The target was the ryanodine receptor Ryr from Pseudomonadota, possibly a single domain of that protein. The site lay along one face of a helix and extended onto nearby loops, mixing small and greasy side chains with charged ones. The binder was a 116-residue nanobody, numbered here sequentially along its chain and not by an antibody scheme.

Target sequence: MARATELLSDAVEAIARVNHDVWAAKRIAEGWRYGPQRDDTGKLHPDLVAYEHLNEGEKAYDRETAQVIVAELLRRGLIKPGGMA

Starting nanobody: EVQLVESGGGLVQAGGSLRLSCAASGSIFSKSIVGWYRQAPGKQRVVVASIFPTGVTAYSNSVKGRFTISRDNAKNTVYLQMNSLKPEDTAVYYCWLNSWIPREYWGQGTQVTVSS

Folding the sequences together gives this model.
């Protein structure tokens, strides 16, 4: 029980990290840069930092997306809870 | 404080290749977004490529397929491999780093000149 849950938690966090960085990389390629407040005209956004530098509230959005992705993979039988139970 | 030192610029014929390097001081490189911007004469500084701590990359449309960004965290160095160079790639190329204390750092720039 704990090992399977632990492995999925690690996968959720790893996917959340990549999910953020893909979004941020696209924004940067479009000419956006970090700014302390969002400014659409100036193309500034406070979340254009690496995932590790996001506050926990911002990370929660990425974790929610990651949890849905993992759940869908489990539902489809494409992955299993980690370890041999 | 982070210092960024670019190298590898120069003069090259169209169709040729160059590899830019940027060494960063300090301990924050591996946790930072790093990349390259360029500024052509009379133009604004624009993004070329970026690479994240996760290894996620992005490229401007004008360089996709020709340029490859990579990083070596052990050497605190980011690279830009530039292939199939065109005269419109002529610019000063700047190394860029965005740290966890949301600050941007810029190198002094390295000139790339592509002759036809």
């Amino acid at each position: 029980m704990a090992r399977a849950t632990e492995l999925l938690s690690d996968a959720v966090e790893a996917i959340a990290r990549v999910n953020h960085d893909v979004w941020a990389a696209k924004r940067i390629a479009e000419g956006w840069r970090y700014g302390p407040q969002r400014d659409d005209t100036g193309k500034l956004h406070p979340d254009l930092v690496a995932y590790e530098h996001l506050n926990e509230g911002e990370k929660a959005y990425d974790r929610e997306t990651a949890q849905v992705i993992v759940a869908e993979l489990l539902r489809r039988g494409l992955i299993k809870p980690g370890g041999m139970a | 404080e982070v210092q960024l030192v670019e190298s590898g610029g120069g003069l090259v014929q169209a169709g040729g290749s160059l590899r830019l390097s940027c060494a960063a001081s300090g301990s924050i490189f591996s946790k930072s977004i790093v990349g390259w911007y360029r500024q052509a004469p009379g133009k604004q500084r624009v993004v070329v490529a970026s690479i994240f701590p996760t290894g996620v990359t992005a490229y401007s449309n004008s360089v996709k397929g020709r340029f490859t960004i990579s990083r070596d965290n052990a050497k605190n160095t980011v690279y830009l491999q530039m292939n199939s160079l065109k005269p419109e790639d002529t610019a000063v190329y700047y190394c860029w780093l965005n740290s966890w204390i949301p600050r941007e750092y810029w190198g002094q720039g390295t000139q790339v000149t592509v002759s036809s």

All structures were computed, and every binding outcome was judged from those models without any measurement.

At the start, the nanobody's CDR2 lay along the target helix, with Phe52, Thr54, Val56 and Ala58 covering the stretch from Arg17 to Ile28. Binder Ile33 in CDR1, Val47 in the framework and Trp96 in CDR3 also gathered around target Ile28. Other CDR3 residues reached target Leu48, Val49 and His53, and binder Glu104 formed a salt bridge with target Arg33. Each design was made from the current lead, initially this starting nanobody, and compared with it.

The first design, F52M/I101T/P102G, was predicted to bind more tightly. In CDR2, Met52 kept the phenylalanine's contacts with target Asp21, Ala24 and Ala25 but not Ile28, and the backbone of binder Thr54 gained a hydrogen bond to Asp21. In CDR3, Thr101 settled against target His53, whereas Gly102 largely gave up the proline's packing on target Tyr34 and Val49. A flexible methionine may have let CDR2 seat better, though the edits could not be credited separately. All three were carried forward in the current lead.

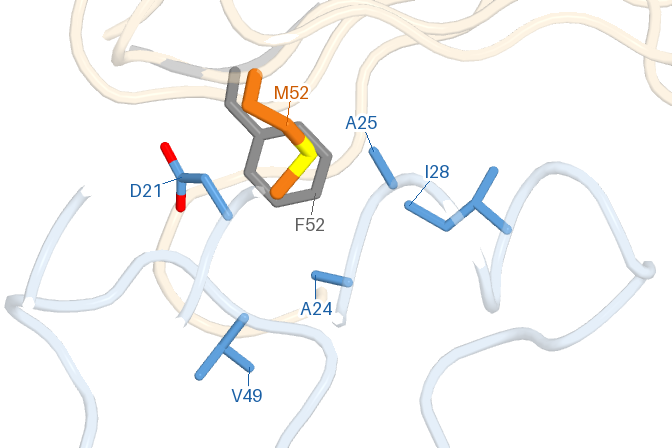
F52M beside target Asp21, Ala24, Ala25 and Ile28, with the old side chain in gray, the new one in orange and target residues in blue. Dashes in these pictures mark polar contacts in a single prediction; only those that persist from model to model count as bonds in the text.

With V56Q/W100T/T101S, predicted affinity fell. Gln56 kept the valine's contacts with target Asp21 and Val22 and added Val18. Thr100 turned to target His53, losing the tryptophan's backbone hydrogen bond with target Ala50 and its packing on Glu52, while Ser101 only grazed His53. The looser CDR3 or a polar amide beside greasy valines could have been responsible.

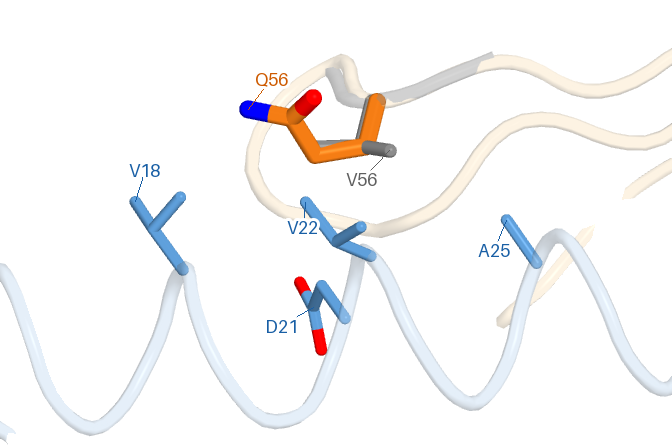
V56Q with target Val18, Asp21, Val22 and Ala25.

S50A/M52A/N98F was predicted to bind far more weakly. No reliable pose emerged, so only the old contacts offered clues. Alanine would remove most of Met52's packing on the target helix, and phenylalanine could not make Asn98's side-chain hydrogen bond to the backbone of target Leu48. Binder Ser50 had made only marginal contact.

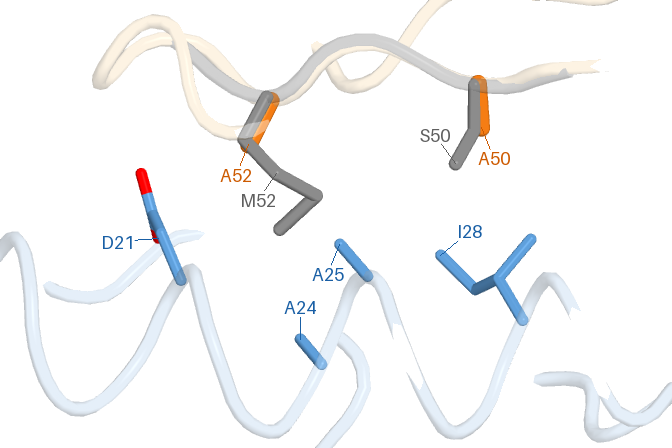
M52A and S50A laid onto the earlier design's pose, near target Asp21, Ala24, Ala25 and Ile28.

For M52F/P53L, predicted binding was weaker. The restored phenylalanine reached target Ile28 again, but Leu53 found no lasting contact where the proline had brushed target Asp21 and Ala50. Binder Thr54 lost its backbone hydrogen bond to Asp21, and binder Thr101 left target His53, suggesting that the added bulk disturbed the fit.

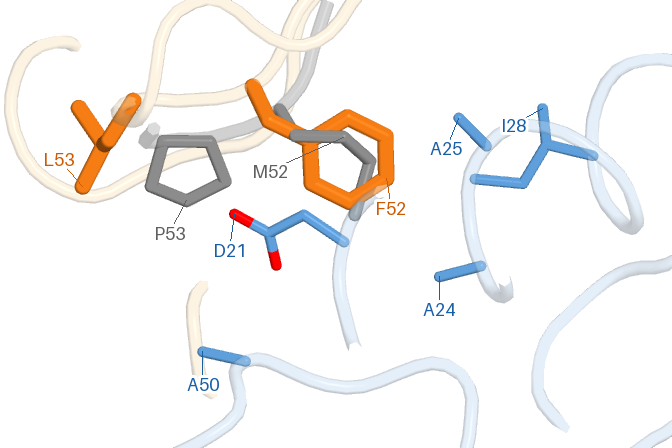
M52F and P53L with target Asp21, Ala24, Ala25, Ile28 and Ala50.

The single CDR3 edit N98M left predicted affinity about the same. Asparagine had hydrogen-bonded to the backbone of target Leu48, and methionine packed against that residue instead. A nonpolar contact apparently made up for the polar one, and the current lead kept Asn98.

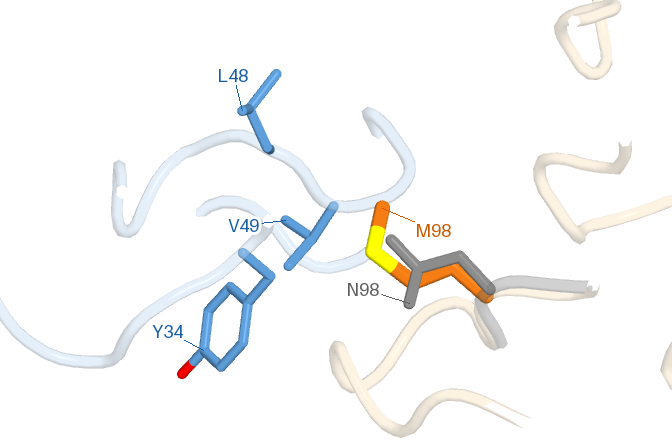
N98M near target Tyr34, Leu48 and Val49.

S50W/W100L was predicted to destabilize the complex greatly. The model could not place this binder with confidence. Ser50 had sat just within reach of target Ala25 and Ile28, where a tryptophan may have been too large. Leu100 also removed the ring that had rested on target Glu52, so the cause remained uncertain.

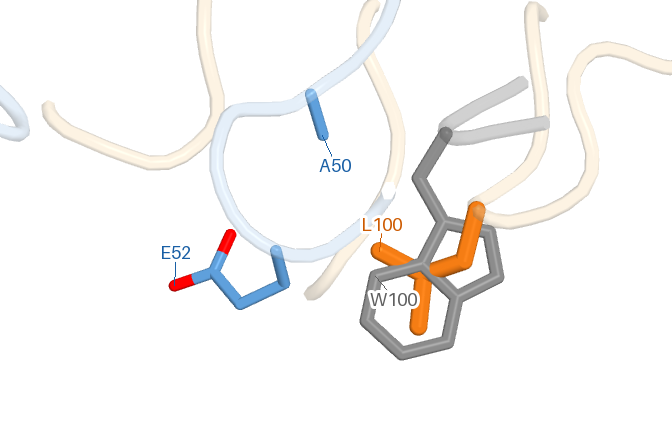
W100L with target Ala50 and Glu52.

After A58W, predicted affinity fell sharply. Binder Ala58 had packed directly on target Ala25, and the variant had no dependable pose. Two alanines in contact imply closely approaching backbones, which probably left no space for an indole ring.

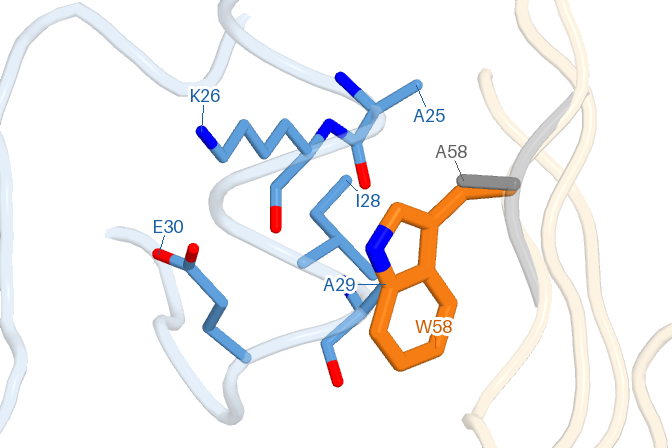
A58W laid onto the earlier design's pose, beside target Ala25, Ile28 and Ala29.

The pair S50T/G102V was predicted to bind more weakly. Thr50 lost the serine's faint contacts, and Val102 merely skimmed target Tyr34. Elsewhere, binder Tyr37 gained a hydrogen bond to target Arg33 and binder Trp100 found new packing, but Val47 left target Ile28, Thr54 lost its backbone bond to Asp21, and Asn98 lost its bond to Leu48. The branched side chains may have shifted the whole binder.

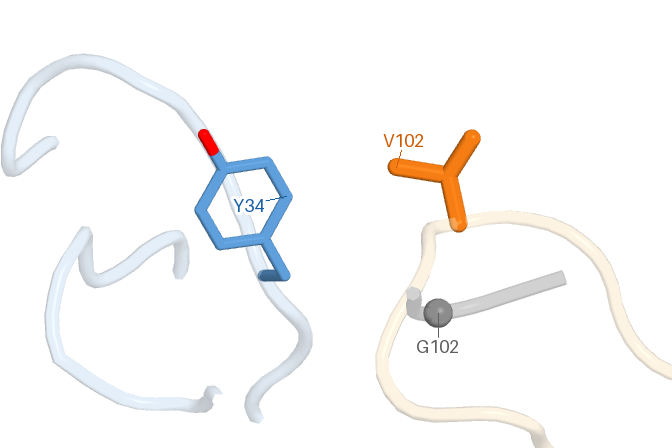
G102V near target Tyr34, with the old binder laid onto the new pose.

T54F/V56L, both in CDR2, was predicted to destabilize the complex. Thr54 had packed on target Arg17, Val18 and Asp21, hydrogen-bonding to Asp21 through both side chain and backbone. Phe54 touched only Arg17. Leu56 kept target Val22 but exchanged Asp21 for Ala25. Both positions had thus let go of the aspartate, a plausible reason for the decline.

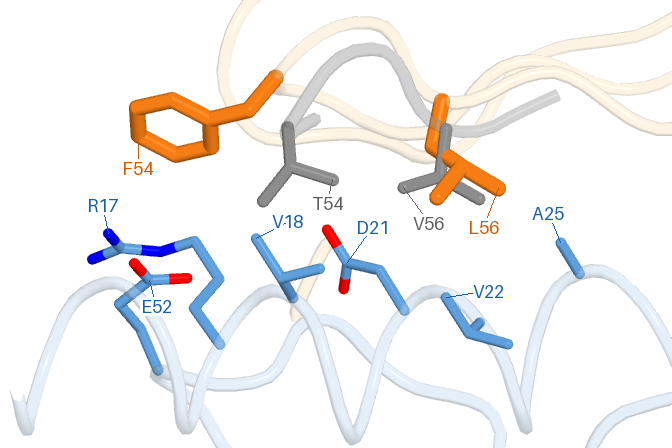
T54F and V56L along target Arg17, Val18, Asp21, Val22 and Ala25.

With I33Y in CDR1, predicted affinity rose. Isoleucine had packed on target Ile28 and Val49. Tyrosine kept both, added Ala24 and Leu48, and hydrogen-bonded to the backbone of Val49, although binder Trp100 lost its contact with target Glu52. Tyrosine seemed suited to this space between helix and loop, offering a ring to the nonpolar side chains and a hydroxyl to the backbone. The edit joined the current lead.

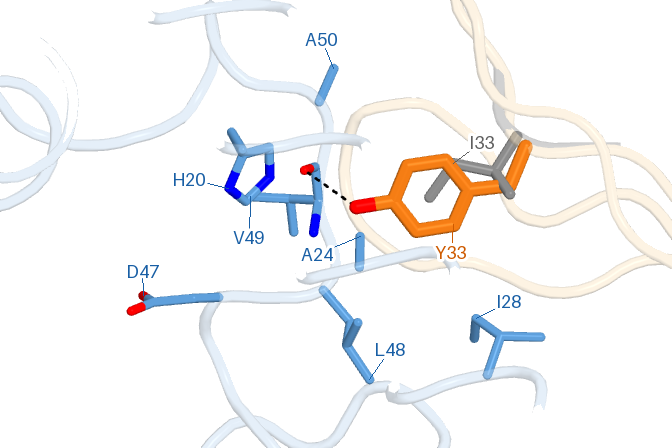
I33Y among target Ala24, Ile28, Leu48 and Val49.

T54L made predicted binding much weaker. Leucine still packed on target Arg17 and Val18 but lost all contact with Asp21, including the hydrogen bonds. Binder Met52 gained target Ile28, evidently too little to compensate. Because this edit came alone, it pointed to the threonine's hold on the aspartate as an important part of the interface.

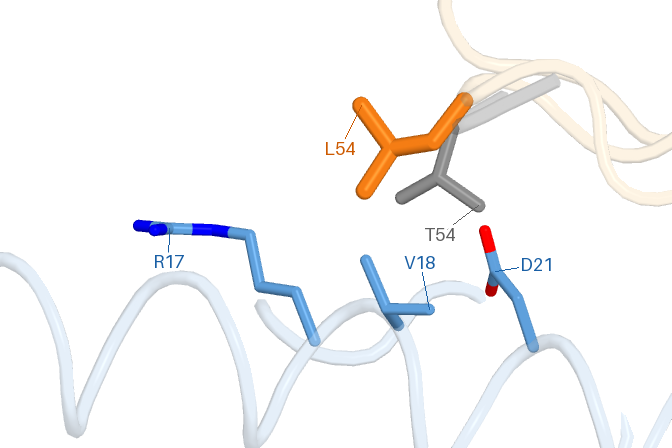
T54L with target Arg17, Val18 and Asp21.

The design T54V/N98Q was predicted to bind much more weakly. Valine, nearly threonine's shape, preserved the packing and the backbone hydrogen bond to target Asp21 but had no hydroxyl for the side-chain bond. Gln98 still bonded to the backbone of target Leu48. The missing hydroxyl was the likelier cause, since a carboxylate at an interface needs polar partners, but the glutamine could not be excluded.

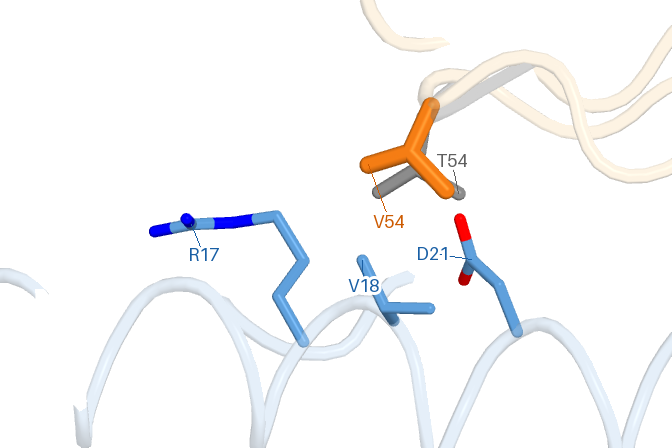
T54V with target Arg17, Val18 and Asp21.

When V56L was tried alone, predicted affinity dropped steeply. Leucine again stayed on target Val22 while trading Asp21 for Ala25, and binder Thr54 lost its packing on target Arg17. One extra carbon and a different branch point may have been enough to nudge CDR2 out of place.

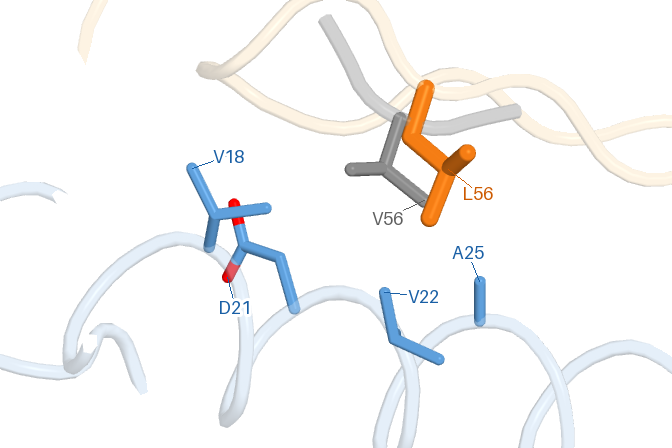
V56L with target Val18, Asp21, Val22 and Ala25.

For M52F/T54S/G102T, predicted binding was far weaker. There was no trustworthy pose to inspect. Serine retained a hydroxyl but lacked the methyl group of Thr54, phenylalanine stiffened position 52 against the target helix, and threonine added bulk where Gly102 had lightly met the target's loops. Any of these could have contributed.

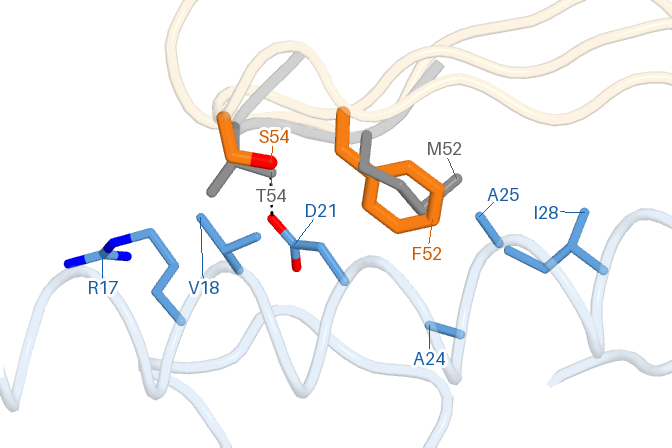
M52F and T54S near target Arg17, Val18, Asp21, Ala24, Ala25 and Ile28.

V56F was predicted to destabilize the complex substantially. Like leucine, phenylalanine packed on target Val22 and Ala25 and lost Asp21, while binder Met52 picked up target Ile28. Every replacement for Val56 had been larger and had appeared in a poorer design, suggesting that this spot suited a compact side chain.

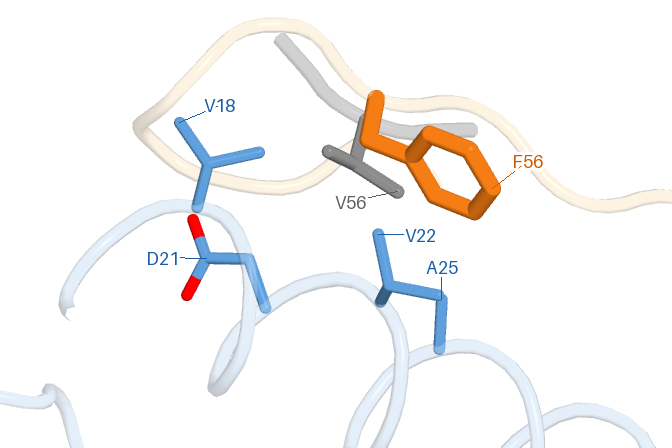
V56F with target Val18, Asp21, Val22 and Ala25.

P53S/W100E was predicted to bind more tightly. Ser53, like the proline, hardly engaged target Asp21. Glu100 kept the tryptophan's backbone bond with target Ala50 and its packing on His53, and added a hydrogen bond to that histidine, a natural partner for a carboxylate. Binder Tyr33 gave up target Leu48 but gained packing and a hydrogen bond with Asp21, and binder Met52 reached target Ile28. The gain could have come from the glutamate or from CDR2 relaxing without its proline. Both edits entered the current lead.

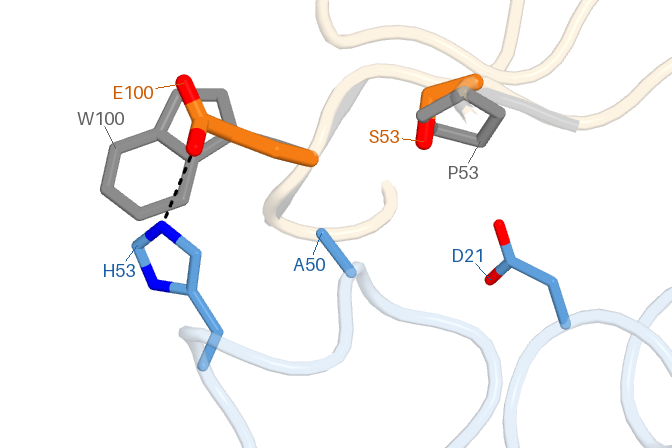
P53S and W100E with target Asp21, Ala50 and His53.

With M52F on its own, predicted affinity fell a long way. Phenylalanine touched the same target residues as methionine, namely Asp21, Ala24, Ala25 and Ile28, and binder Glu104 and Trp106 gained packing on target Arg33. However, binder Thr54 lost its backbone hydrogen bond to Asp21, as it had with M52F/P53L. The rigid ring probably held CDR2 in a less favorable position, showing how an edit can act through a neighbor.

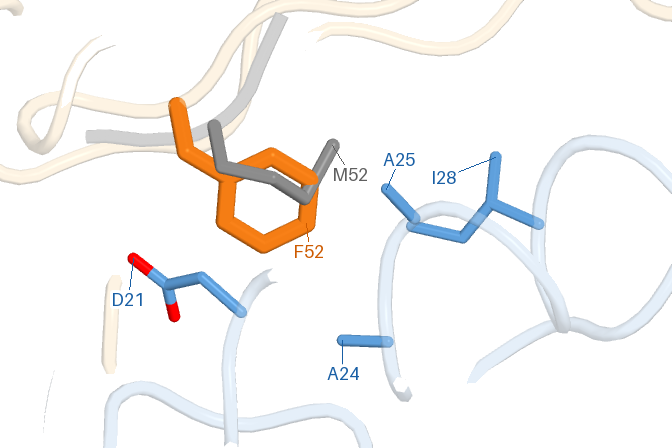
M52F against target Asp21, Ala24, Ala25 and Ile28.

The best design overall carried I33Y/F52M/P53S/W100E/I101T/P102G. It had a confidently modelled interface and was predicted to bind far more tightly than the starting nanobody.

Final nanobody: EVQLVESGGGLVQAGGSLRLSCAASGSIFSKSYVGWYRQAPGKQRVVVASIMSTGVTAYSNSVKGRFTISRDNAKNTVYLQMNSLKPEDTAVYYCWLNSETGREYWGQGTQVTVSS

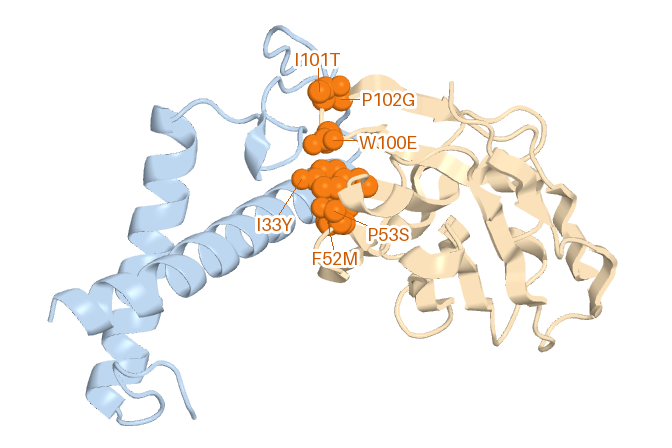
The whole final complex, with the target in pale blue, the binder in pale orange and side chains that differ from the start as orange spheres.

Taken together, the predictions favored a binder that surrounded target Asp21 with hydrogen-bonding partners while fitting closely along its helix. That meant threonine at binder position 54, using both hydroxyl and backbone, with flexible methionine at 52, compact valine at 56 and small alanine at 58. Tyrosine at 33 linked the helix to target Val49, and joined binder Val47 and Trp96 around target Ile28.

In CDR3, the favored design placed glutamate at 100 and threonine at 101 against target His53, though neither was tested alone. Position 98 accepted either asparagine or methionine beside target Leu48. The salt bridge from binder Glu104 to target Arg33 was present in both the starting and final designs, but that residue was never edited.

The predictions argued against a phenylalanine at 52, nonpolar replacements at 54 and larger side chains at 56 or 58. Added bulk at 50 or 102 was also suspect, although it appeared only alongside other edits. Along this helix, the models favored small or flexible side chains that preserved the hydrogen bonds over larger, greasier ones.